Shaping a nanobody against a Fodinibius TIGR03067 protein

The surface this nanobody covers is a stretch of beta strands and neighbouring loops, where nonpolar side chains lie beside several acidic ones. It belongs to a TIGR03067 domain-containing protein from Fodinibius, and the sequence here may be just one domain of it.

Target: MKYLILLLVCVAVSCQSNDQRLEEGRWIGSLSPMSHPDMENPVAYAVSYNENDELEIILIGPSGDPIQTRKPELKADTLTFSFKEPEEQVFLNCKLVREQSAFSGKCTDMEGKWAQFTMNPPQ

Starting nanobody: EVQLQASGGGLVQAGGSLRLSCAASGRTRKPSVMAWFRQAPGKEREFVTAIHLILETTSYTDSVKGRFTISRDNAKNTVYLEMNSLKPEDTAVYYCATRRSIALDGIRDPGGYSYWGQGTQVTVSS

Here is the predicted structure of the unmutated complex.
Amino acid sequence: MKYLILLLVCVAVSCQSNDQRLEEGRWIGSLSPMSHPDMENPVAYAVSYNENDELEIILIGPSGDPIQTRKPELKADTLTFSFKEPEEQVFLNCKLVREQSAFSGKCTDMEGKWAQFTMNPPQ
Amino acid sequence: EVQLQASGGGLVQAGGSLRLSCAASGRTRKPSVMAWFRQAPGKEREFVTAIHLILETTSYTDSVKGRFTISRDNAKNTVYLEMNSLKPEDTAVYYCATRRSIALDGIRDPGGYSYWGQGTQVTVSS
């Protein structure tokens, strides 16, 4: 009896995979280009789940123009997405890793140039 | 589910003004975009304006730019449509709509919205 109850509890806990969901709202952070690592430029992220429970992220860089990210995905503690930088028209792939409640990591273009991005949860 | 209450319609002379309101209520998640559409007799429902509540941006169809203004009251989950310099061509049933998606595309498409109000009649006489 006890082991059957514990088994059902474990199954119910694993069915709550949405506990890894990003908090919806405005996330804030910074970006630091590899060429100027002492520069911290502000960046914001609009994070939501659509009607089909699919993750959506809009990036708002220093210019203030919103950029729709492509294929945002959270697997365990790793958040991946890509976007096209509008001024240089370059495509960046981003991999941010969760540490506690925040994420940080690199966004890298096809030539290997990168910037460090941080992403802090809404308050 | 979000419930939408649209109000403020009526009869007005050409050149006049009206203010529509759309209040969102319910236990569901807050909408990310709220919009106004209108439908004149014998025509398809068309986009008028939208406000992106997360990005704090607005969009207008060309025929209403400079005459209509969308705004919001975050405390009341309400958006307003100020309609000035009204023309007989503005005569329609005005519908408010909402969606959860924050995506930048589809904002002008009626099919991009999940919840709709019942509409309020605006009639502009010559």
């Amino acid at each position: 009896m006890k082991y059957l109850i514990l088994l059902l509890v474990c199954v119910a806990v694993s069915c709550q995979s949405n506990d890894q969901r990003l908090e919806e709202g405005r996330w804030i952070g910074s970006l630091s280009p590899m060429s100027h690592p002492d520069m911290e430029n502000p960046v914001a992220y609009a994070v939501s789940y659509n009607e089909n429970d699919e993750l959506e992220i809009i990036l708002i860089g220093p210019s203030g123009d919103p950029i729709q990210t492509r294929k945002p995905e959270l697997k365990a503690d790793t958040l991946t997405f890509s976007f096209k930088e509008p001024e240089e028209q370059v495509f960046l792939n981003c991999k941010l890793v969760r540490e506690q409640s925040a994420f940080s990591g690199k966004c890298t273009d096809m030539e290997g140039k990168w910037a460090q991005f941080t992403m802090n949860p809404p308050q | 589910e979000v419930q939408l209450q649209a109000s403020g319609g009526g009869l007005v002379q050409a050149g006049g003004s009206l203010r529509l309101s759309c209040a969102a209520s319910g236990r569901t998640r807050k909408p990310s975009v709220m919009a106004w559409f209108r439908q004149a007799p014998g025509k398809e429902r068309e986009f008028v304006t939208a406000i992106h509540l997360i990005l704090e941006t607005t969009s207008y169809t060309d025929s209403v730019k400079g005459r209509f203004t969308i705004s919001r009251d975050n405390a009341k989950n309400t958006v307003y449509l100020e309609m000035n310099s009204l023309k007989p061509e503005d005569t329609a049933v005005y519908y408010c709509a909402t969606r959860r998606s924050i995506a930048l595309d589809g904002i002008r498409d009626p099919g991009g919205y999940s919840y709709w109000g019942q509409g309020t009649q605006v009639t502009v006489s010559s």

Every structure and every effect on binding described here is a computer prediction, with nothing measured. Numbering runs sequentially along each chain, without an antibody scheme.

At the start, the binder's CDR3 loop runs from the target's Asn50 and Glu51, past Glu56 and Ile58, to Gln68. CDR2 lies against the target's Ala46, Ile58 and Ile60.

1. Q: What happens with glutamine in place of His52 in CDR2, plus aspartate in place of Arg99 and tyrosine in place of Leu104 in CDR3?

A: The variant ranks far lower, with no reliable placement on the target. His52 and Arg99 only graze the target, but Leu104 rests against its Ile58, Pro66 and Gln68 and makes a backbone hydrogen bond to Gln68. Tyrosine may be too bulky there, and aspartate brings negative charge near the target's Glu51. Either could contribute.

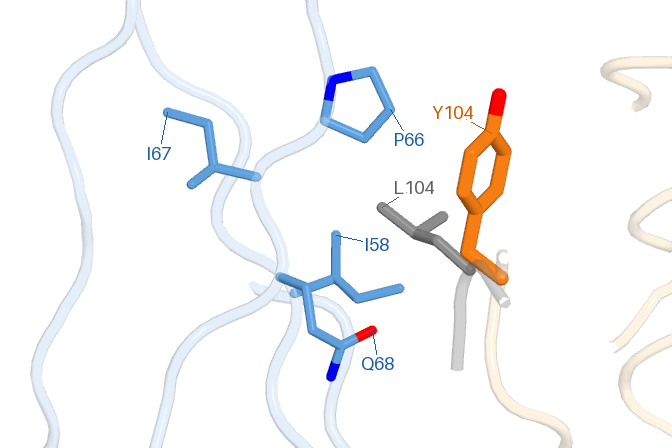
Tyrosine in place of Leu104, overlaid on the earlier pose near Ile58, Pro66 and Gln68, with the old side chain gray, the new one orange and target residues blue. Throughout, dashed lines are the polar contacts of just the one model drawn; a bond that most other predictions lack is treated as absent in the text.

2. Q: How about aspartate in place of Leu55 in CDR2 and asparagine in place of Ser114 in CDR3?

A: This pair also ranks far lower, and its position is uncertain. Leu55 covers the target's Ile58 and Ile60, a greasy patch where a charged group would probably give up water for little return. Ser114 hydrogen-bonds to the target's Glu51, and asparagine may not match that geometry.

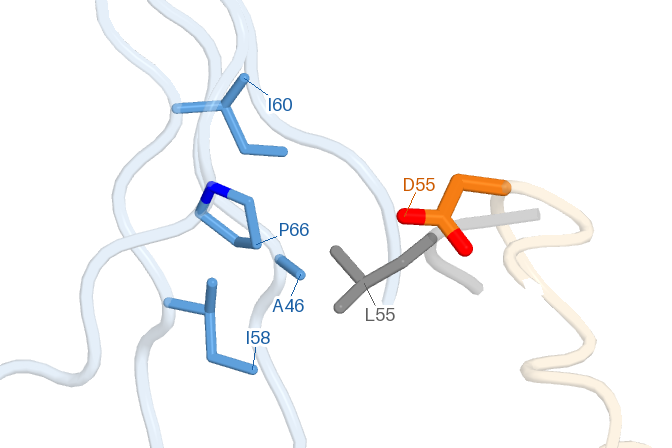
Aspartate in place of Leu55, overlaid on the earlier pose beside the target's Ile58 and Ile60.

3. Q: What do tryptophan in place of Arg100 and phenylalanine in place of Ile102 do to CDR3?

A: They rank far lower, leaving no dependable model of the complex. Arg100 lies along the target's Asn50 and Glu51. Ile102 nestles among the strand residues Ala46 to Ser48 and Glu56 to Ile58, with its backbone hydrogen-bonded to Glu56. Rigid aromatic rings may be hard to fit into so close an arrangement.

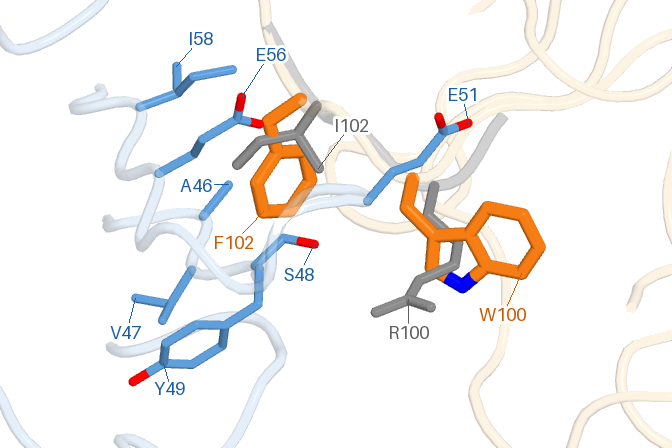
Tryptophan in place of Arg100 and phenylalanine in place of Ile102, with the target's Ala46, Ser48, Glu51, Glu56 and Ile58.

4. Q: And lysine in place of Arg29 in CDR1, proline in place of Leu55 and phenylalanine in place of Ile102?

A: Far lower again, without a settled binding mode. Arg29 sits near the target's like-charged Arg21, and lysine keeps that charge. Proline restricts the CDR2 backbone, while phenylalanine enlarges the residue lying on the target's strands. The effects cannot be separated.

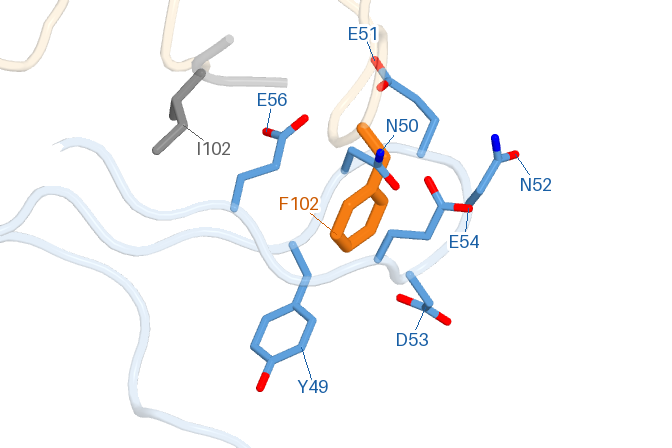
Phenylalanine in place of Ile102, overlaid on the earlier pose, with target residues including Tyr49, Asn50, Glu51 and Glu56.

5. Q: What comes of isoleucine in place of Leu55 and arginine in place of Ile102?

A: The design ranks far lower and cannot be placed with confidence. Isoleucine keeps position 55 nonpolar. Arginine is the more drastic substitution: although the target's Glu56 is close, a long, charged side chain seems a poor match for the space between its Ala46 and Ile58.

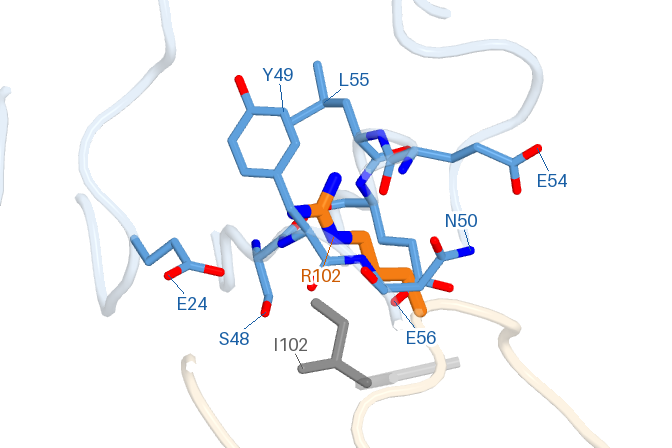
Arginine in place of Ile102, overlaid on the earlier pose, with the target's Glu24, Ser48, Tyr49 and Glu56.

6. Q: What about arginine in place of Lys30 in CDR1 and alanine in place of Asp105 in CDR3?

A: These rank far lower, with the docking left unresolved. Neither original residue touches the target consistently, so the contacts do not explain the result. An effect on loop shape is one possibility.

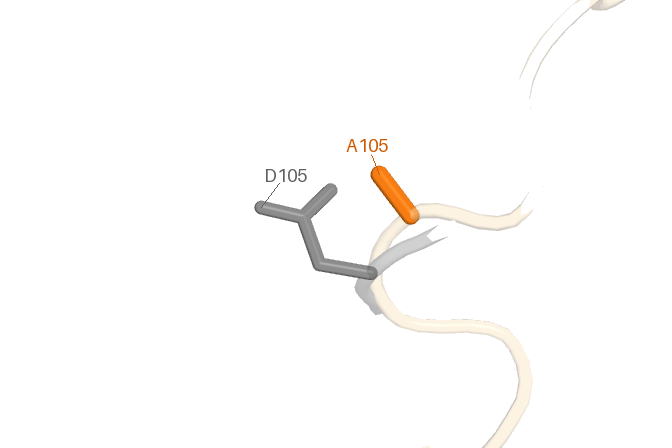
Alanine in place of Asp105, overlaid on the earlier pose, with no target residue near enough to draw.

7. Q: How does the binder fare with aspartate in place of Ser101 and arginine in place of Ser114?

A: It ranks far lower, and no trustworthy arrangement emerges. Both CDR3 serines hydrogen-bond to target glutamates, Ser101 to Glu56 and Ser114 to Glu51. Aspartate would face a like charge. Arginine could in principle pair with Glu51, but may be too long for the serine's spot.

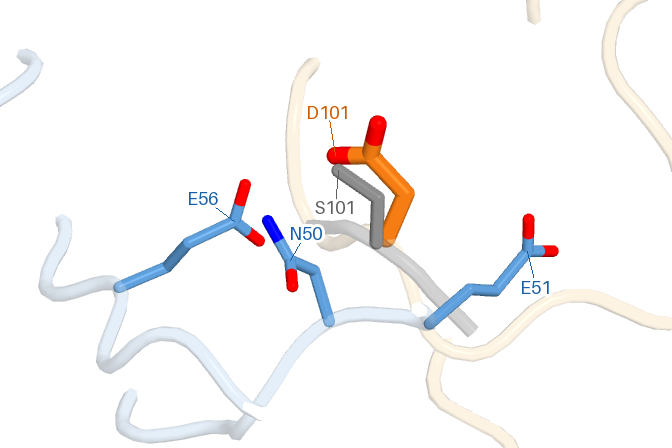
Aspartate in place of Ser101, with the target's Asn50, Glu51 and Glu56.

8. Q: What follows from isoleucine in place of Leu55, tyrosine in place of Arg100 and leucine in place of Ala103 in CDR3?

A: The variant ranks lower. Ile55 meets the target's Pro66 instead of Ile58 and Ile60. Tyr100 keeps the backbone hydrogen bond to Glu51 but loses touch with Asn50. Leu103 presses against Glu56 and Gln68, which alanine only brushes. The binder's Asp105 gains a hydrogen bond to Gln68, while Leu104 stops nestling against that residue. The new contacts apparently do not repay those lost, so the starting design stays.

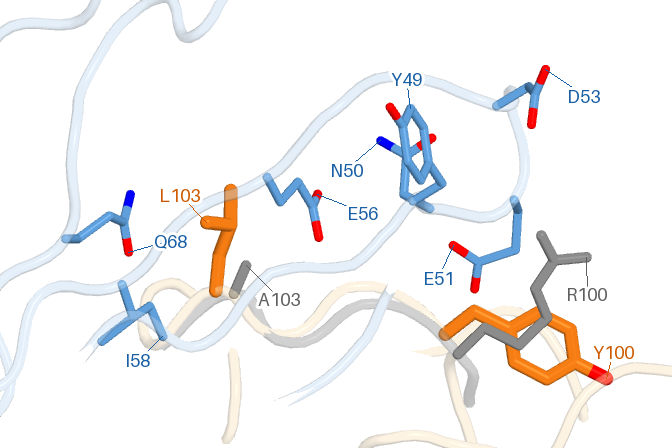
Tyrosine in place of Arg100 and leucine in place of Ala103, with the target's Asn50, Glu51, Glu56 and Gln68.

9. Q: What about asparagine in place of Ser32 in CDR1 and valine in place of Leu55?

A: This ranks higher and becomes the best design so far, carrying both substitutions forward. Ser32 hardly reaches the target's Ser48, whereas the longer asparagine hydrogen-bonds to it. Val55 keeps contact with Ile58 and trades Ile60 for Pro66. The added bond or the more compact nonpolar side chain could account for the gain.

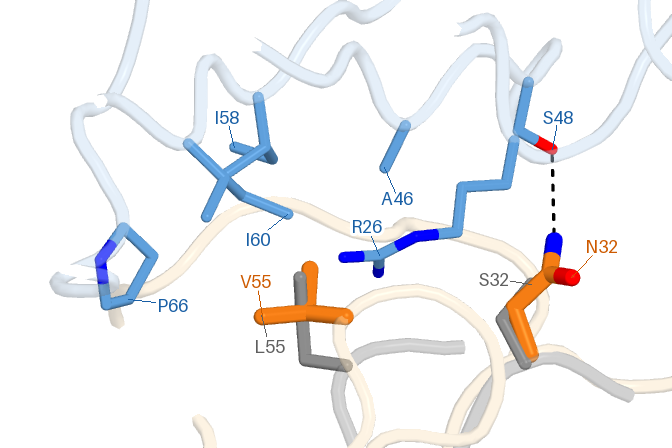
Valine in place of Leu55 and asparagine in place of Ser32, with the target's Ser48, Ile58, Ile60 and Pro66.

10. Q: What is the effect of proline in place of Ile54 in CDR2 and threonine in place of Ser114?

A: The pair ranks lower than the best design so far. Ile54 lies against the target's Gly25 and Ala46, but proline retains only Gly25. The rest of CDR2 adjusts: Val55 leaves Ile58 for Arg26 and Ala46, and Thr57 meets Pro66. Thr114 preserves the hydrogen bond to Glu51, making the shorter, stiffer proline the likelier cause.

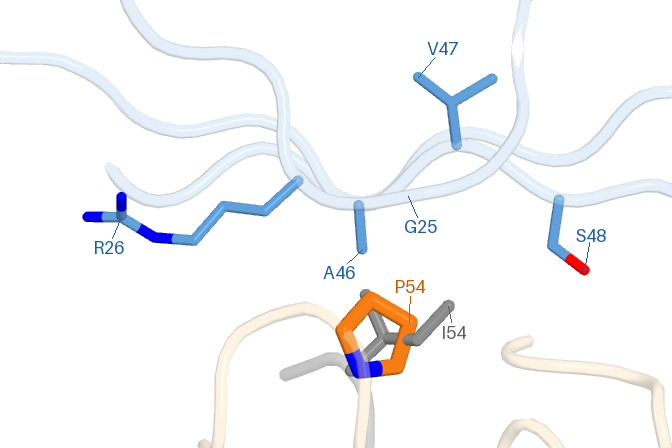
Proline in place of Ile54, with the target's Gly25, Arg26 and Ala46.

11. Q: How does CDR3 take arginine in place of Ser101, asparagine in place of Ile102 and tyrosine in place of Leu104?

A: The design ranks far lower, with no clear seat on the target. Ser101 bonds to Glu51 through its backbone and also to Glu56, while Ile102 and Leu104 both lean on Ile58. Enlarging positions 101 and 104 while making 102 polar probably disrupts the fit of this whole stretch.

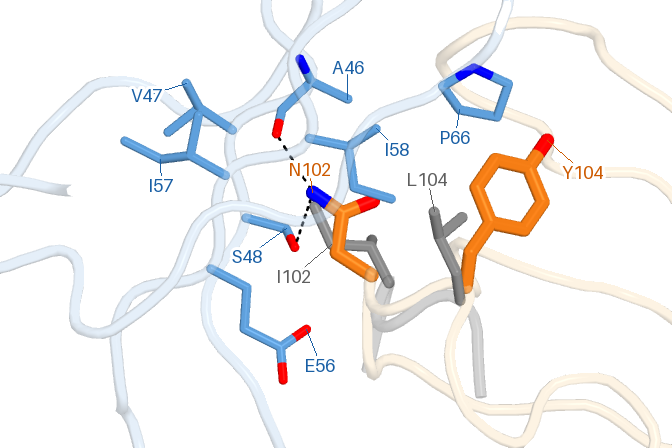
Asparagine in place of Ile102 and tyrosine in place of Leu104, with the target's Ala46, Glu56, Ile58 and Pro66.

12. Q: What happens with asparagine in place of Arg100 and phenylalanine in place of Ile102?

A: The result ranks far lower, and its orientation is unreliable. In the best design so far, Arg100 forms a salt bridge with the target's Glu24 and hydrogen-bonds to Ser48 and the Tyr49 backbone. Asparagine has neither the charge nor the reach to copy this. Phenylalanine may again crowd the strands.

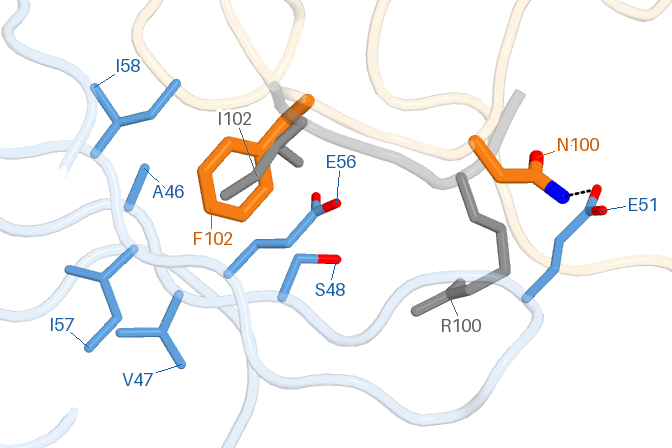
Asparagine in place of Arg100 and phenylalanine in place of Ile102, with the target's Ser48, Glu51, Glu56 and Ile58.

13. Q: What about asparagine in place of His52, glutamate in place of Asp109 in CDR3 and threonine in place of Ser114?

A: Together they rank higher, and all three join the best design so far. Asn52 skims the target's Ala46, Glu109 stays off the interface like the aspartate before it, and Thr114 keeps the hydrogen bond to Glu51. The binder's Ile54 gains contact with Arg26, and Val55 gains Ala46 while losing Ile58. Its Arg29 gives up a salt bridge with Glu24, and Asn32 its bond to Ser48. CDR2 may be better seated, but no single substitution can take the credit.

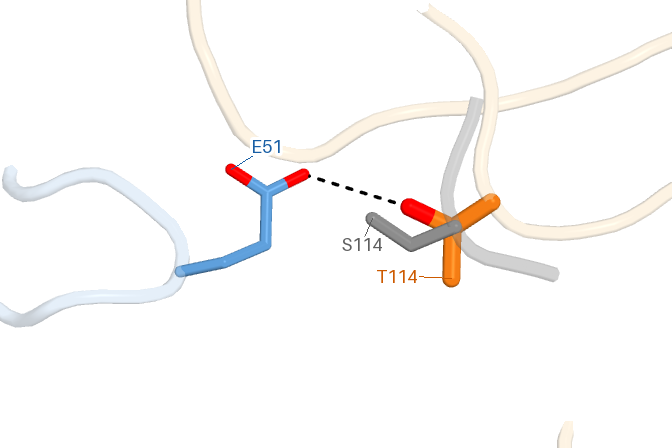
Threonine in place of Ser114, with the target's Glu51.

14. Q: What do leucine in place of Ile107 and serine in place of Gly112, both in CDR3, bring?

A: The variant ranks higher, and both are kept. Neither position makes lasting contact with the target before or after, so the interface offers no explanation. Serine is less flexible than glycine and might steady the loop, but that is conjecture.

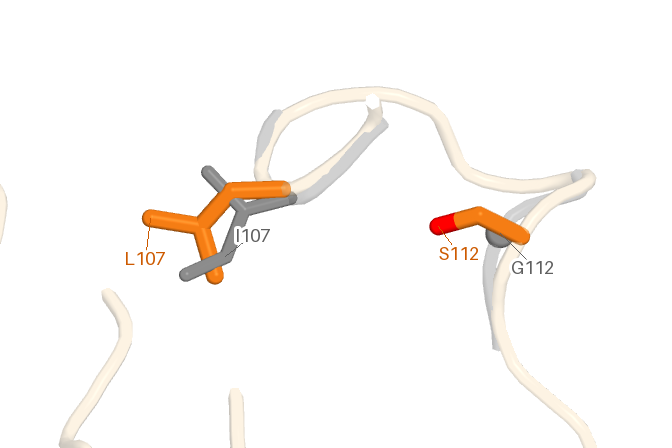
Leucine in place of Ile107 and serine in place of Gly112, with no target residue close enough to show.

15. Q: What is the result of lysine in place of Arg100 and arginine in place of Ile102?

A: It ranks far lower, without a credible docked structure. Lysine keeps the charge that pairs with the target's Glu24, but lacks arginine's broad hydrogen-bonding head. Arg102 again brings charge onto Ala46 and Ile58, so this step cannot show whether lysine alone is tolerated.

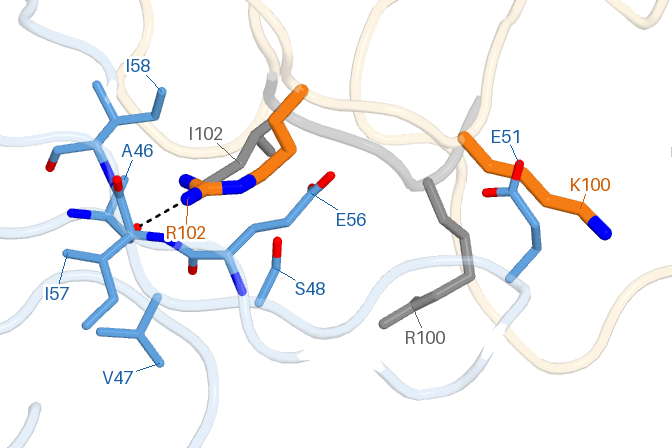
Lysine in place of Arg100 and arginine in place of Ile102, with the target's Ala46, Glu51, Glu56 and Ile58.

16. Q: How about leucine in place of Val55, arginine in place of Ser101 and glycine in place of Ile102?

A: This ranks far lower, and where it sits is unclear. Val55 now rests against the target's Arg26, Ala46 and Ile60. Leucine is compatible with the starting interface, so suspicion falls mainly on CDR3: glycine removes the side chain covering Ala46 and Ile58, and arginine displaces the small hydroxyl bonded to Glu56.

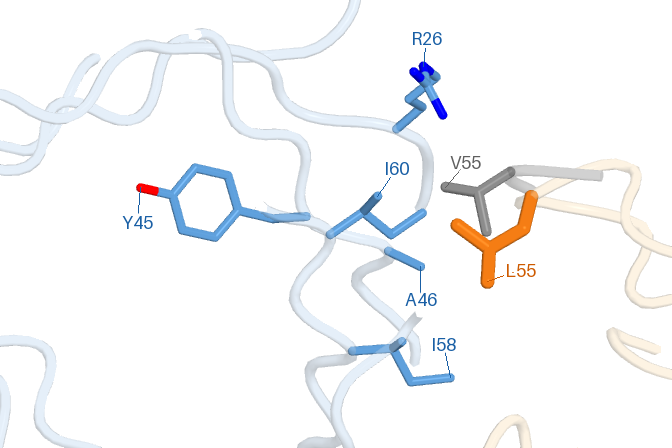
Leucine in place of Val55, with the target's Arg26, Ala46, Ile58 and Ile60.

The best design overall comes from step 14. It carries Asn32, Asn52, Val55, Leu107, Glu109, Ser112 and Thr114, ranks far higher than the start, and has a confidently predicted interface.

Final nanobody: EVQLQASGGGLVQAGGSLRLSCAASGRTRKPNVMAWFRQAPGKEREFVTAINLIVETTSYTDSVKGRFTISRDNAKNTVYLEMNSLKPEDTAVYYCATRRSIALDGLREPGSYTYWGQGTQVTVSS

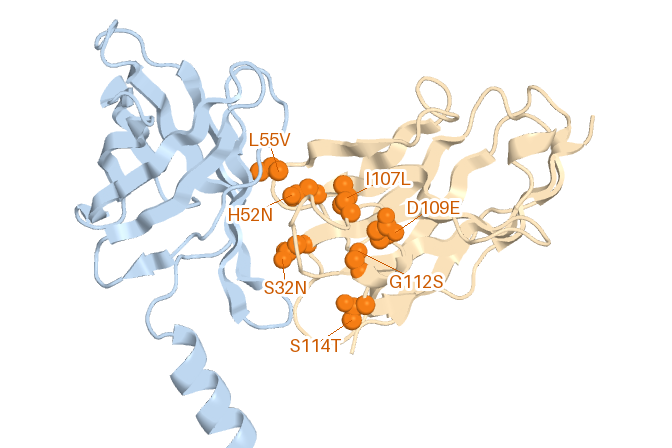
The final complex, with the target pale blue, the binder pale orange and side chains that differ from the start as orange spheres.

What does this target want? The predictions favor keeping the binder's CDR3 core. Arg100 supplies a long, positive side chain that reaches the target's Glu24 and the Tyr49 backbone. Ser101 offers a small hydroxyl to Glu56. Ile102 and Leu104 lay branched, nonpolar side chains over Ala46, Ile58 and Pro66, while the backbone of this stretch bonds to Glu51, Glu56 and Gln68.

Around that core, the predictions favor nonpolar Ile54 and compact Val55 against the target's Arg26 and Ala46, and serine or threonine at binder position 114 for Glu51. They disfavor variants with aromatic residues at 100, 102 or 104, charge at 101 or 102, asparagine or glycine at 102, proline at 54 or 55, or aspartate at 55. Each of those comes with other substitutions, so the individual warnings remain inferences. Loop residues away from the target deserve care too, since changing them moves the ranking in both directions.